Scientist: The target is a ParB/Sulfiredoxin domain-containing protein from Actinomycetes.

Its sequence is MKRQPFPLADQVPDQLRGVLLDFWWDAERPWQLDLPVTRFPVERLCWQLDLPMWAVHGVPFQVSPAQVAAAPDRYPVQHARTMAADLRYPLHIAWLTGRPTVLDGVHRLLGAQLAGHPTVLVKVVPDDRFDDFAVPAP

The starting minibinder is MTREEQDPMFLEVGKIVVKNMKKDGLSLRKVSLQDIKDYLMKYAPGKIKSEKEIMEFKAYLHLVFLPD

Predicted complex (target, then binder):
Amino acid sequence: MKRQPFPLADQVPDQLRGVLLDFWWDAERPWQLDLPVTRFPVERLCWQLDLPMWAVHGVPFQVSPAQVAAAPDRYPVQHARTMAADLRYPLHIAWLTGRPTVLDGVHRLLGAQLAGHPTVLVKVVPDDRFDDFAVPAP
Amino acid sequence: MTREEQDPMFLEVGKIVVKNMKKDGLSLRKVSLQDIKDYLMKYAPGKIKSEKEIMEFKAYLHLVFLPD
């Protein structure tokens, strides 16, 4: 299957190479996969919290989750999303370039870290299932 | 349209579209590309026209407006 490239690929900074999938997928599609829920150590995912994954003032990829946590008054929108994150819903993670990588749920990850949780609920997406939720190219 | 023109317009239109989706009870997580086209026609006619730009706008909404 040919996968539709991520439509904003040219805006993705080099720091996020191998962290974001390079194909387009809708946030709802991974939930259609029947994947087991398991607990996974927060500390193994925290490397992503230092990356500029979040938008500020409508510009994508400007601030890291760690920066938001350190300065909540400076980043009130991203901080409010973090405080509202619902940890009952498992994160989607995958093994990209040999390391566990959050595909969906970075606000939930930061929320868990700030709450001092040692683990979070995850669904691990195998790489042979990516075609099940990728947007097909014409 | 250039990238520098696109980002401010996407933010302005995105605020309108997301606000009205919330009023209608439609989740940004579940919104289809056709739903996006319908909201653009209704609330921002003529602003985002090409199929490529509409796909970019939907991805933008997820990056900027969708908590995870």
């Amino acid at each position: 299957m040919k996968r539709q490239p991520f439509p904003l690929a040219d805006q993705v900074p080099d720091q996020l190479r191998g962290v974001l999938l390079d194909f387009w997928w809708d946030a709802e599609r991974p939930w259609q996969l029947d994947l087991p829920v398991t607990r996974f150590p927060v500390e193994r995912l925290c490397w992503q919290l230092d990356l500029p994954m979040w938008a500020v003032h409508g510009v994508p990829f400007q601030v890291s989750p760690a920066q938001v946590a350190a300065a909540p008054d400076r980043y009130p929108v991203q901080h409010a999303r973090t405080m509202a994150a619902d940890l009952r819903y498992p994160l989607h993670i995958a093994w990209l370039t040999g390391r566990p990588t959050v595909l969906d749920g970075v606000h939930r990850l930061l929320g868990a870290q700030l709450a001092g949780h040692p683990t979070v609920l995850v669904k691990v997406v195998p790489d042979d299932r990516f075609d099940d939720f990728a947007v097909p190219a014409p | 349209m250039t990238r520098e023109e696109q980002d401010p317009m996407f933010l302005e239109v995105g605020k309108i579209v997301v606000k009205n989706m919330k009023k209608d009870g439609l989740s940004l997580r579940k919104v289809s590309l056709q739903d996006i086209k319908d909201y653009l026609m209704k609330y921002a006619p003529g602003k985002i026209k090409s199929e490529k730009e509409i796909m970019e706008f939907k991805a933008y909404l997820h990056l900027v407006f969708l908590p995870d």

Colleague: All structures and outcomes here are computed predictions, untested by experiment.

Scientist: What happens with isoleucine in place of Asp7, in the binder's first helix?

Colleague: The mutant ranks better and becomes the reference. Asp7 only grazes the target's Gln11, whereas Ile7 rests against the target's Val59. A nonpolar side chain probably suits this spot better than a carboxylate, which prefers water.

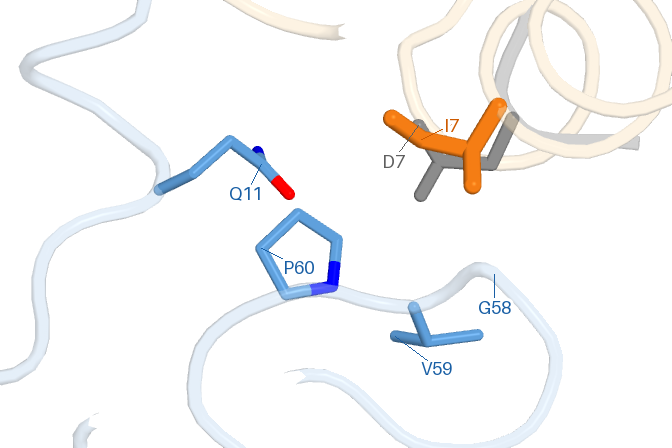
Isoleucine (orange) in place of binder Asp7 (gray), with target Gln11, Gly58, Val59 and Pro60 in blue. These views use one predicted model apiece and draw its polar contacts as dashes; a bond that most other predictions lack is treated as absent in the text.

Scientist: And alanine in place of Asp68, at the binder's C-terminus?

Colleague: It ranks about the same, so Asp68 stays. Alanine gives up side-chain hydrogen bonds to the target's Gly105, Val106 and His107, but its backbone still bonds there. Removing a negative charge beside the target's Asp104 may offset the loss.

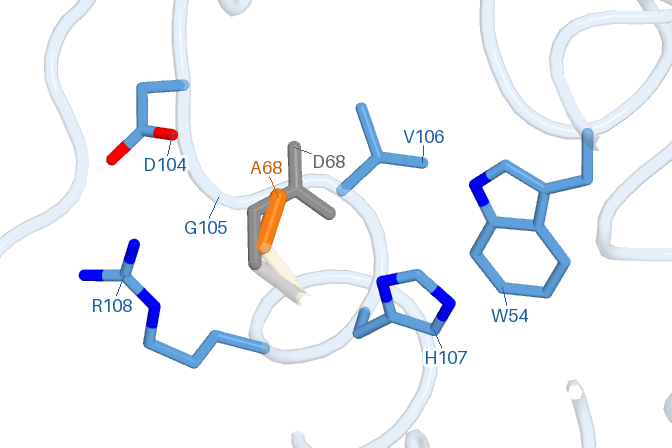
Alanine in place of binder Asp68, with target Asp104 through Arg108.

Scientist: What about asparagine in place of Arg3, in the first helix?

Colleague: That is a poorer predicted binder. Arg3 forms a salt bridge with the target's Asp10 and a hydrogen bond to its Pro7 backbone. The shorter, neutral asparagine makes neither, suggesting that reach and positive charge matter here.

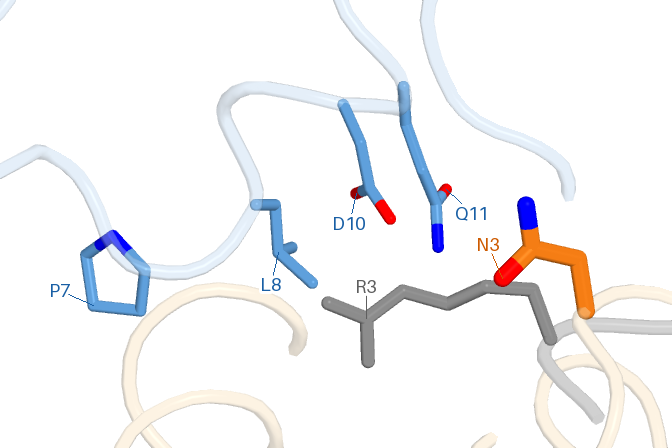
Asparagine in place of binder Arg3, with target Pro7, Asp10 and Gln11.

Scientist: How does valine in place of Leu63 fare, in the third helix?

Colleague: The ranking hardly moves, and leucine stays. Leu63 lies against the target's Phe6, Pro60 and Phe61. Valine loses Phe6 but keeps the rest, which seems to be enough for this hydrophobic patch.

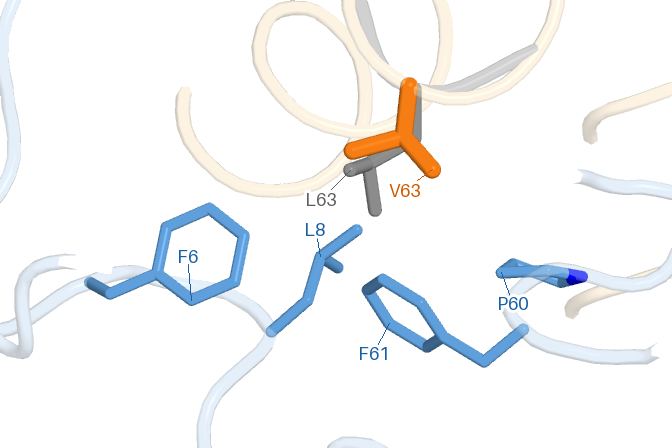
Valine in place of binder Leu63, with target Phe6, Pro60 and Phe61.

Scientist: Further along that helix, leucine in place of Phe65?

Colleague: It is expected to be a weaker binder. Both residues merely brush the target's Arg81, so direct contacts don't explain it. The effect may be indirect, since the binder's Arg29 loses its contacts with the target's Ala27 and Glu28 and its salt bridge to Asp104.

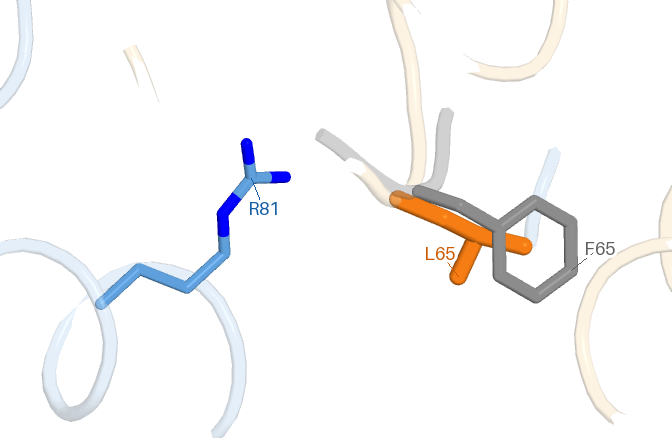
Leucine in place of binder Phe65, with target Arg81.

Scientist: Suppose we combine threonine in place of Arg3, valine in place of Ile7, alanine in place of Leu66 and glutamate in place of Asp68.

Colleague: Together they rank worse. Val7 still meets the target's Val59, and binder position 66 makes little contact either way. But Thr3 lacks the salt bridge to the target's Asp10, and Glu68 loses most of the hydrogen bonding around its His107. Either loss could contribute.

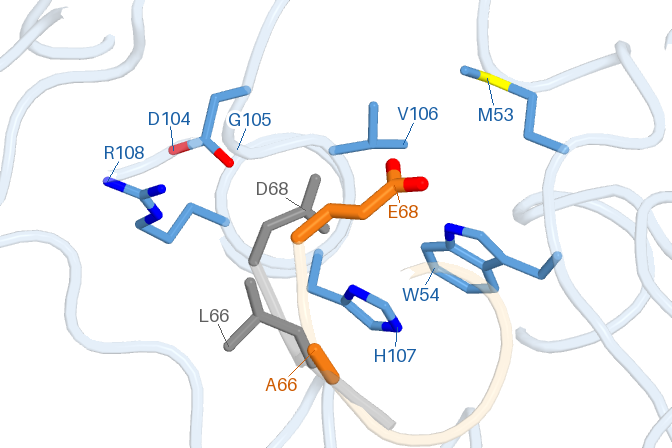
Glutamate in place of binder Asp68 and alanine in place of Leu66, with target Asp104 through Arg108.

Scientist: What does leucine in place of Ile7 do?

Colleague: It ranks about level, so isoleucine remains. Leu7 leaves the target's Val59 and only skims its Gln11 and Pro60. The earlier gain may therefore owe more to replacing aspartate than to touching Val59.

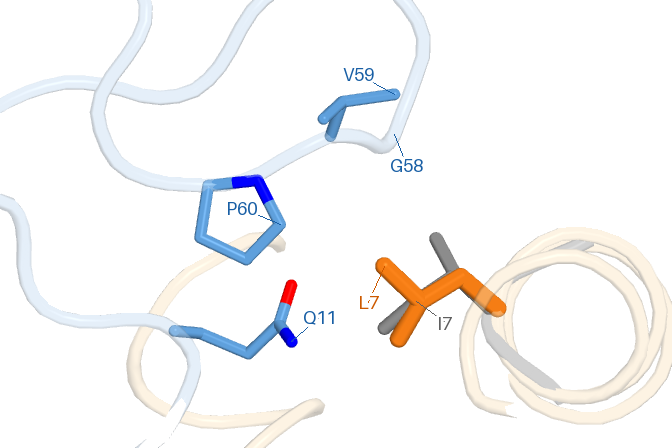
Leucine in place of binder Ile7, with target Gln11, Val59 and Pro60.

Scientist: Take phenylalanine in place of Arg29, in a loop, with threonine in place of Glu56, leucine in place of Ala59 and isoleucine in place of Phe65, in the third helix.

Colleague: That is a far poorer predicted binder. Phe29 lies against the target's Tyr89 and Arg108 and cannot keep the salt bridge to its Asp104. Thr56 largely loses hold of the target's Pro7 and Leu8, while Leu59 adds bulk beside its Phe6. No single mutation can be blamed.

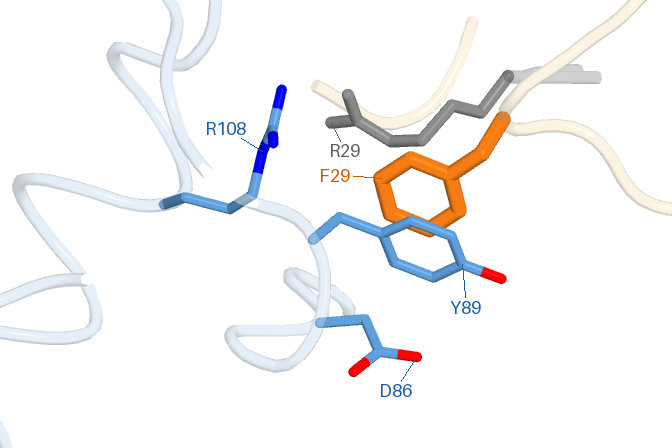
Phenylalanine in place of binder Arg29, with target Asp86, Tyr89 and Arg108, and the reference laid onto the mutant's pose.

Scientist: And glutamine in place of Phe65, alone?

Colleague: This mutant ranks worse. Its backbone gains a hydrogen bond to the target's Arg81, yet the binder's Arg29 loses the same contacts as with Leu65. Perhaps the aromatic ring supports the binder's own shape.

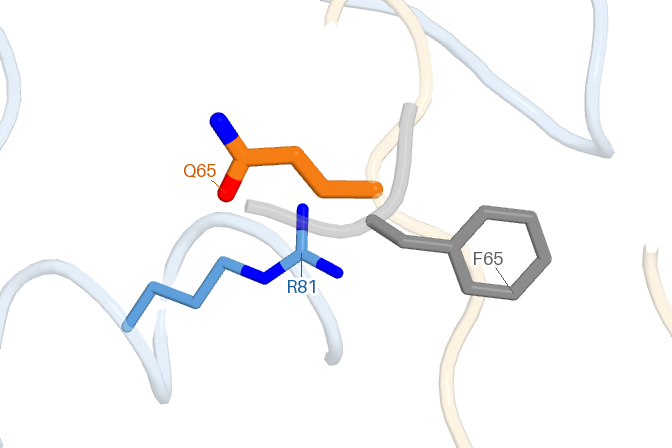
Glutamine in place of binder Phe65, with target Arg81.

Scientist: What about methionine in place of Lys30, in the loop?

Colleague: There is no real change in rank, and lysine stays. Either side chain leans on the target's Glu28, so the positive charge appears to add little.

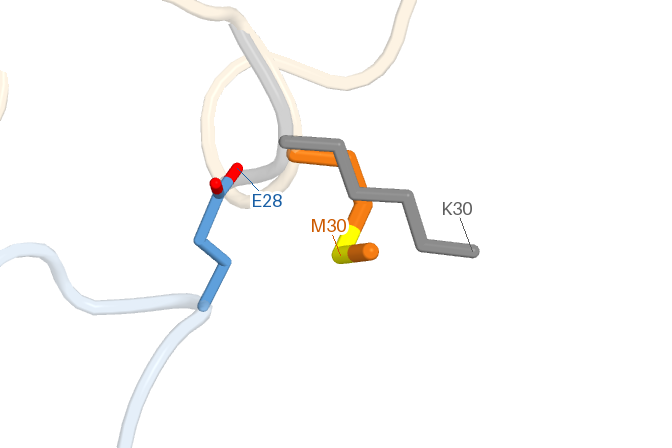
Methionine in place of binder Lys30, with target Glu28.

Scientist: How about tyrosine in place of Leu63?

Colleague: We would expect a weaker binder. Tyr63 touches the target's Phe6 and Phe61 but loses Pro60, and the binder's Met55, Glu56 and Ala59 also shed contacts. Since valine is tolerated, the larger, polar-tipped ring probably fits this patch poorly.

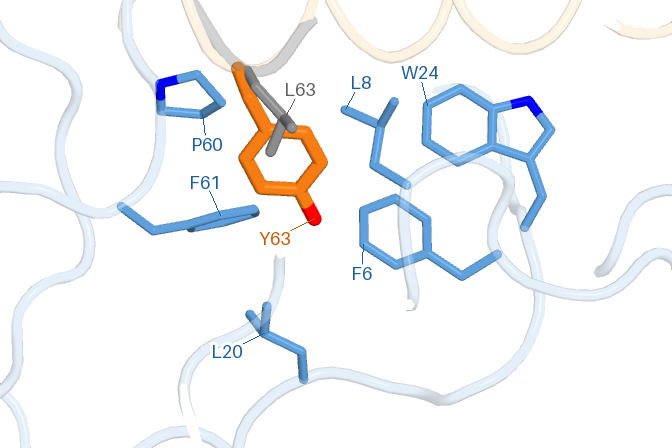
Tyrosine in place of binder Leu63, with target Phe6, Trp24, Pro60 and Phe61.

Scientist: Consider proline in place of Ile7, tryptophan in place of Leu11, isoleucine in place of Ala59 and isoleucine in place of Leu63.

Colleague: It ranks far worse, and its placement on the target is too uncertain to read contacts from. In the reference, Ile7 and Leu11 cover the target's Val59 and Gly58, while Ala59 and Leu63 share its Phe6. Proline may disturb the first helix, and the larger side chains may crowd the interface.

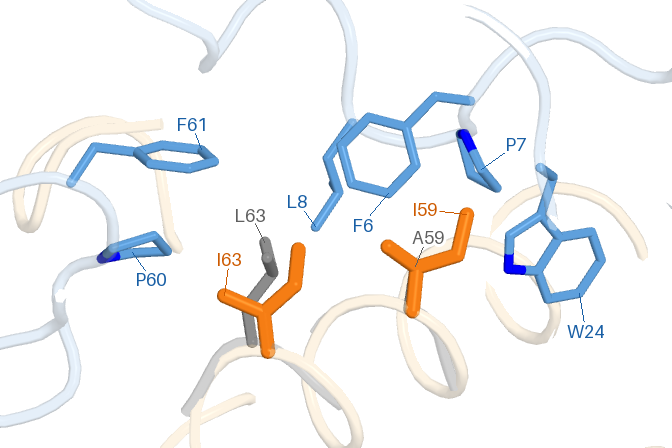
Isoleucine in place of binder Leu63 and Ala59, laid onto the reference pose, with target Phe6, Pro7, Leu8 and Phe61.

Scientist: What of glutamate in place of Arg29, alanine in place of Glu56, glutamate in place of Ala59 and lysine in place of Pro67?

Colleague: A far poorer predicted binder results, with no reliable bound arrangement. Judging from the reference, Glu29 could repel the target's Asp104, and Glu59 would push a charge against its nonpolar Phe6, Pro7 and Leu8. Packing by the binder's Glu56 and Pro67 may suffer too.

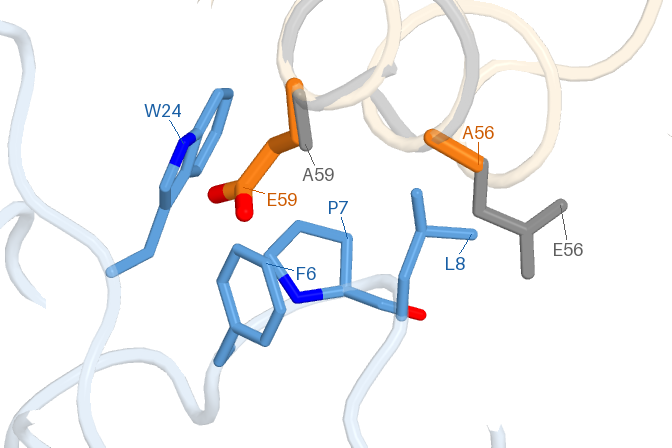
Glutamate in place of binder Ala59 and alanine in place of Glu56, laid onto the reference pose, with target Phe6, Pro7, Leu8 and Trp24.

Scientist: And arginine in place of Ile7, phenylalanine in place of Arg29, arginine in place of Glu56 and serine in place of Asp68?

Colleague: That is expected to be a far weaker binder. Arg7 still reaches the target's Val59, Ser68 still bonds to its backbone, and Arg56 even gains a salt bridge to its Asp10. Phe29, however, loses the bridge to the target's Asp104 and makes scant contact. Both mutants carrying Phe29 fare badly, though neither isolates it.

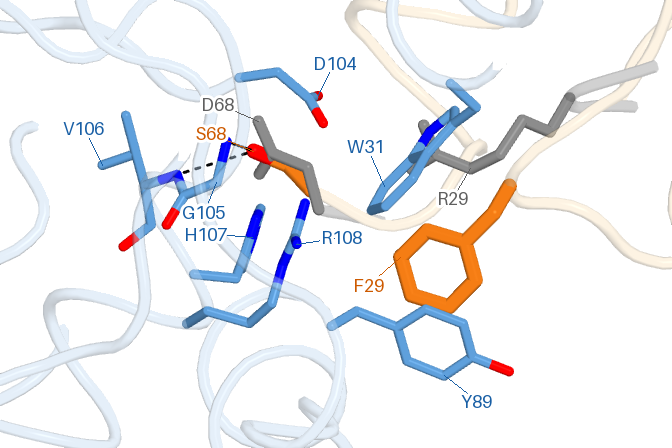
Serine in place of binder Asp68 and phenylalanine in place of Arg29, with target Trp31 and Asp104 through Arg108.

Scientist: What about phenylalanine in place of Ile7, leucine in place of Met55, glutamine in place of Lys58 and arginine in place of His62?

Colleague: This ranks better, and all four mutations pass into the reference. Phe7 settles against the target's Gln11 and Pro60 instead of Val59. In the third helix, Leu55 keeps the target's Gln4 and Pro7 but lets go of Trp24. Gln58 trades a salt bridge with the target's Asp26 for a hydrogen bond to that tryptophan. Arg62 retains histidine's contact with the target's Ala27, adding packing on Trp24 and a hydrogen bond to the Trp25 backbone. Fuller engagement around Trp24 may help, but the credit belongs to the set.

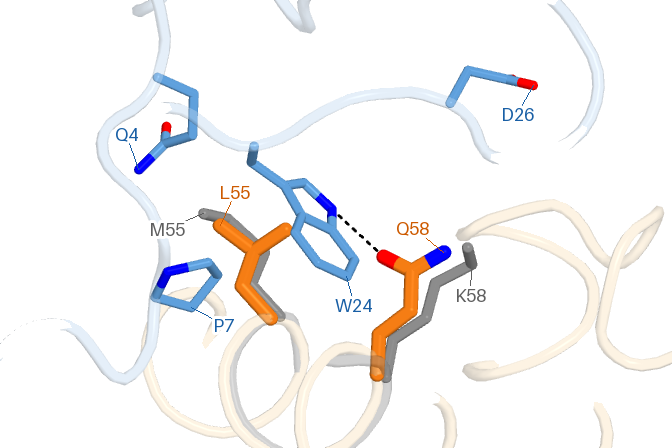
Leucine in place of binder Met55 and glutamine in place of Lys58, with target Gln4, Pro7, Trp24 and Asp26.

Scientist: From there, phenylalanine in place of Arg62?

Colleague: It is a comparable predicted binder, so arginine stays. The ring covers the target's Trp24 and Ala27 without the bond to its Trp25 backbone, suggesting that this bond and the charge are dispensable.

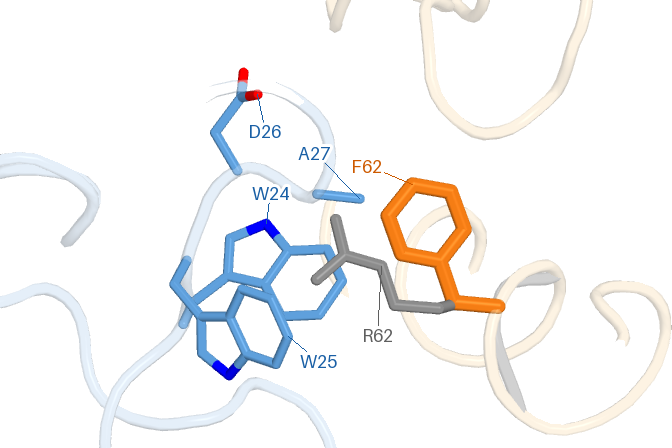
Phenylalanine in place of binder Arg62, with target Trp24 through Ala27.

Scientist: And asparagine in place of Pro67, in the binder's tail?

Colleague: The rank is essentially unchanged, and proline stays. Asn67 hydrogen-bonds to the target's Arg81, where proline simply packs. Meanwhile the binder's Asp68 gains a salt bridge to the target's Arg108 but loses bonds to its His107, so the changes may cancel.

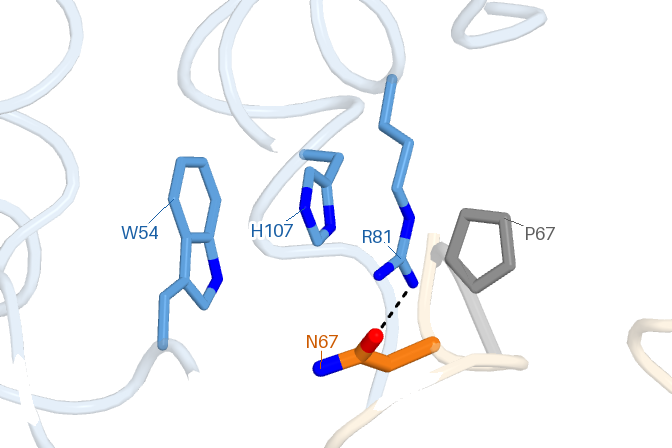
Asparagine in place of binder Pro67, with target Trp54, Arg81 and His107.

Scientist: How about leucine in place of Glu56, proline in place of Ala59, histidine in place of Leu63 and glutamate in place of Pro67?

Colleague: That combination ranks far worse. Leu56 loses the target's Leu8, His63 loses its Pro60, and Glu67 exchanges packing on its Arg81 for backbone hydrogen bonds. Pro59 keeps alanine's contacts but may strain the helix, and histidine may be too polar for its patch. These effects cannot be separated.

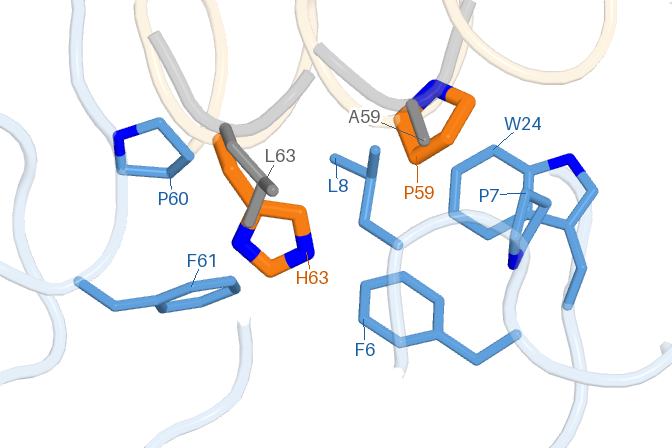
Proline in place of binder Ala59 and histidine in place of Leu63, with target Phe6, Leu8, Trp24, Pro60 and Phe61.

Scientist: Which design is best overall?

Colleague: The one carrying Phe7, Leu55, Gln58 and Arg62. It ranks far better than the start, and its interface is predicted with confidence.

Its sequence is MTREEQFPMFLEVGKIVVKNMKKDGLSLRKVSLQDIKDYLMKYAPGKIKSEKEILEFQAYLRLVFLPD

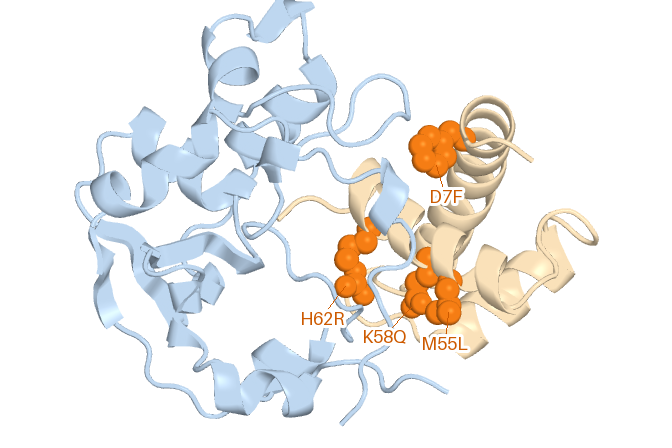
The final complex, with the target pale blue, the binder pale orange and side chains that differ from the start as orange spheres.

Scientist: So what does this target want from a binder?

Colleague: The predictions favor a helix laid across the target's Phe6, Pro7, Leu8, Trp24, Pro60 and Phe61. Binder position 63 suits leucine or valine, and 59 probably suits a small residue, though it only changes in combinations. Leu55, Gln58 and Arg62 are favored together with Phe7, and phenylalanine also serves at 62. The binder's Leu11, Tyr60 and Val64 meet the target's loop around Gly58, but are never varied.

Around that core, the predictions favor a nonpolar residue at binder position 7, arginine at 3 facing the target's Asp10, and phenylalanine at 65 despite its slight contact. Keeping the binder's Arg29 seems prudent, although the best design lacks its salt bridge. Binder positions 30, 67 and 68 each tolerate a substitution. Avoid aspartate at 7, a short neutral residue at 3 and tyrosine at 63, and, less certainly, bulk or charge at 59 and proline at 7 or 59.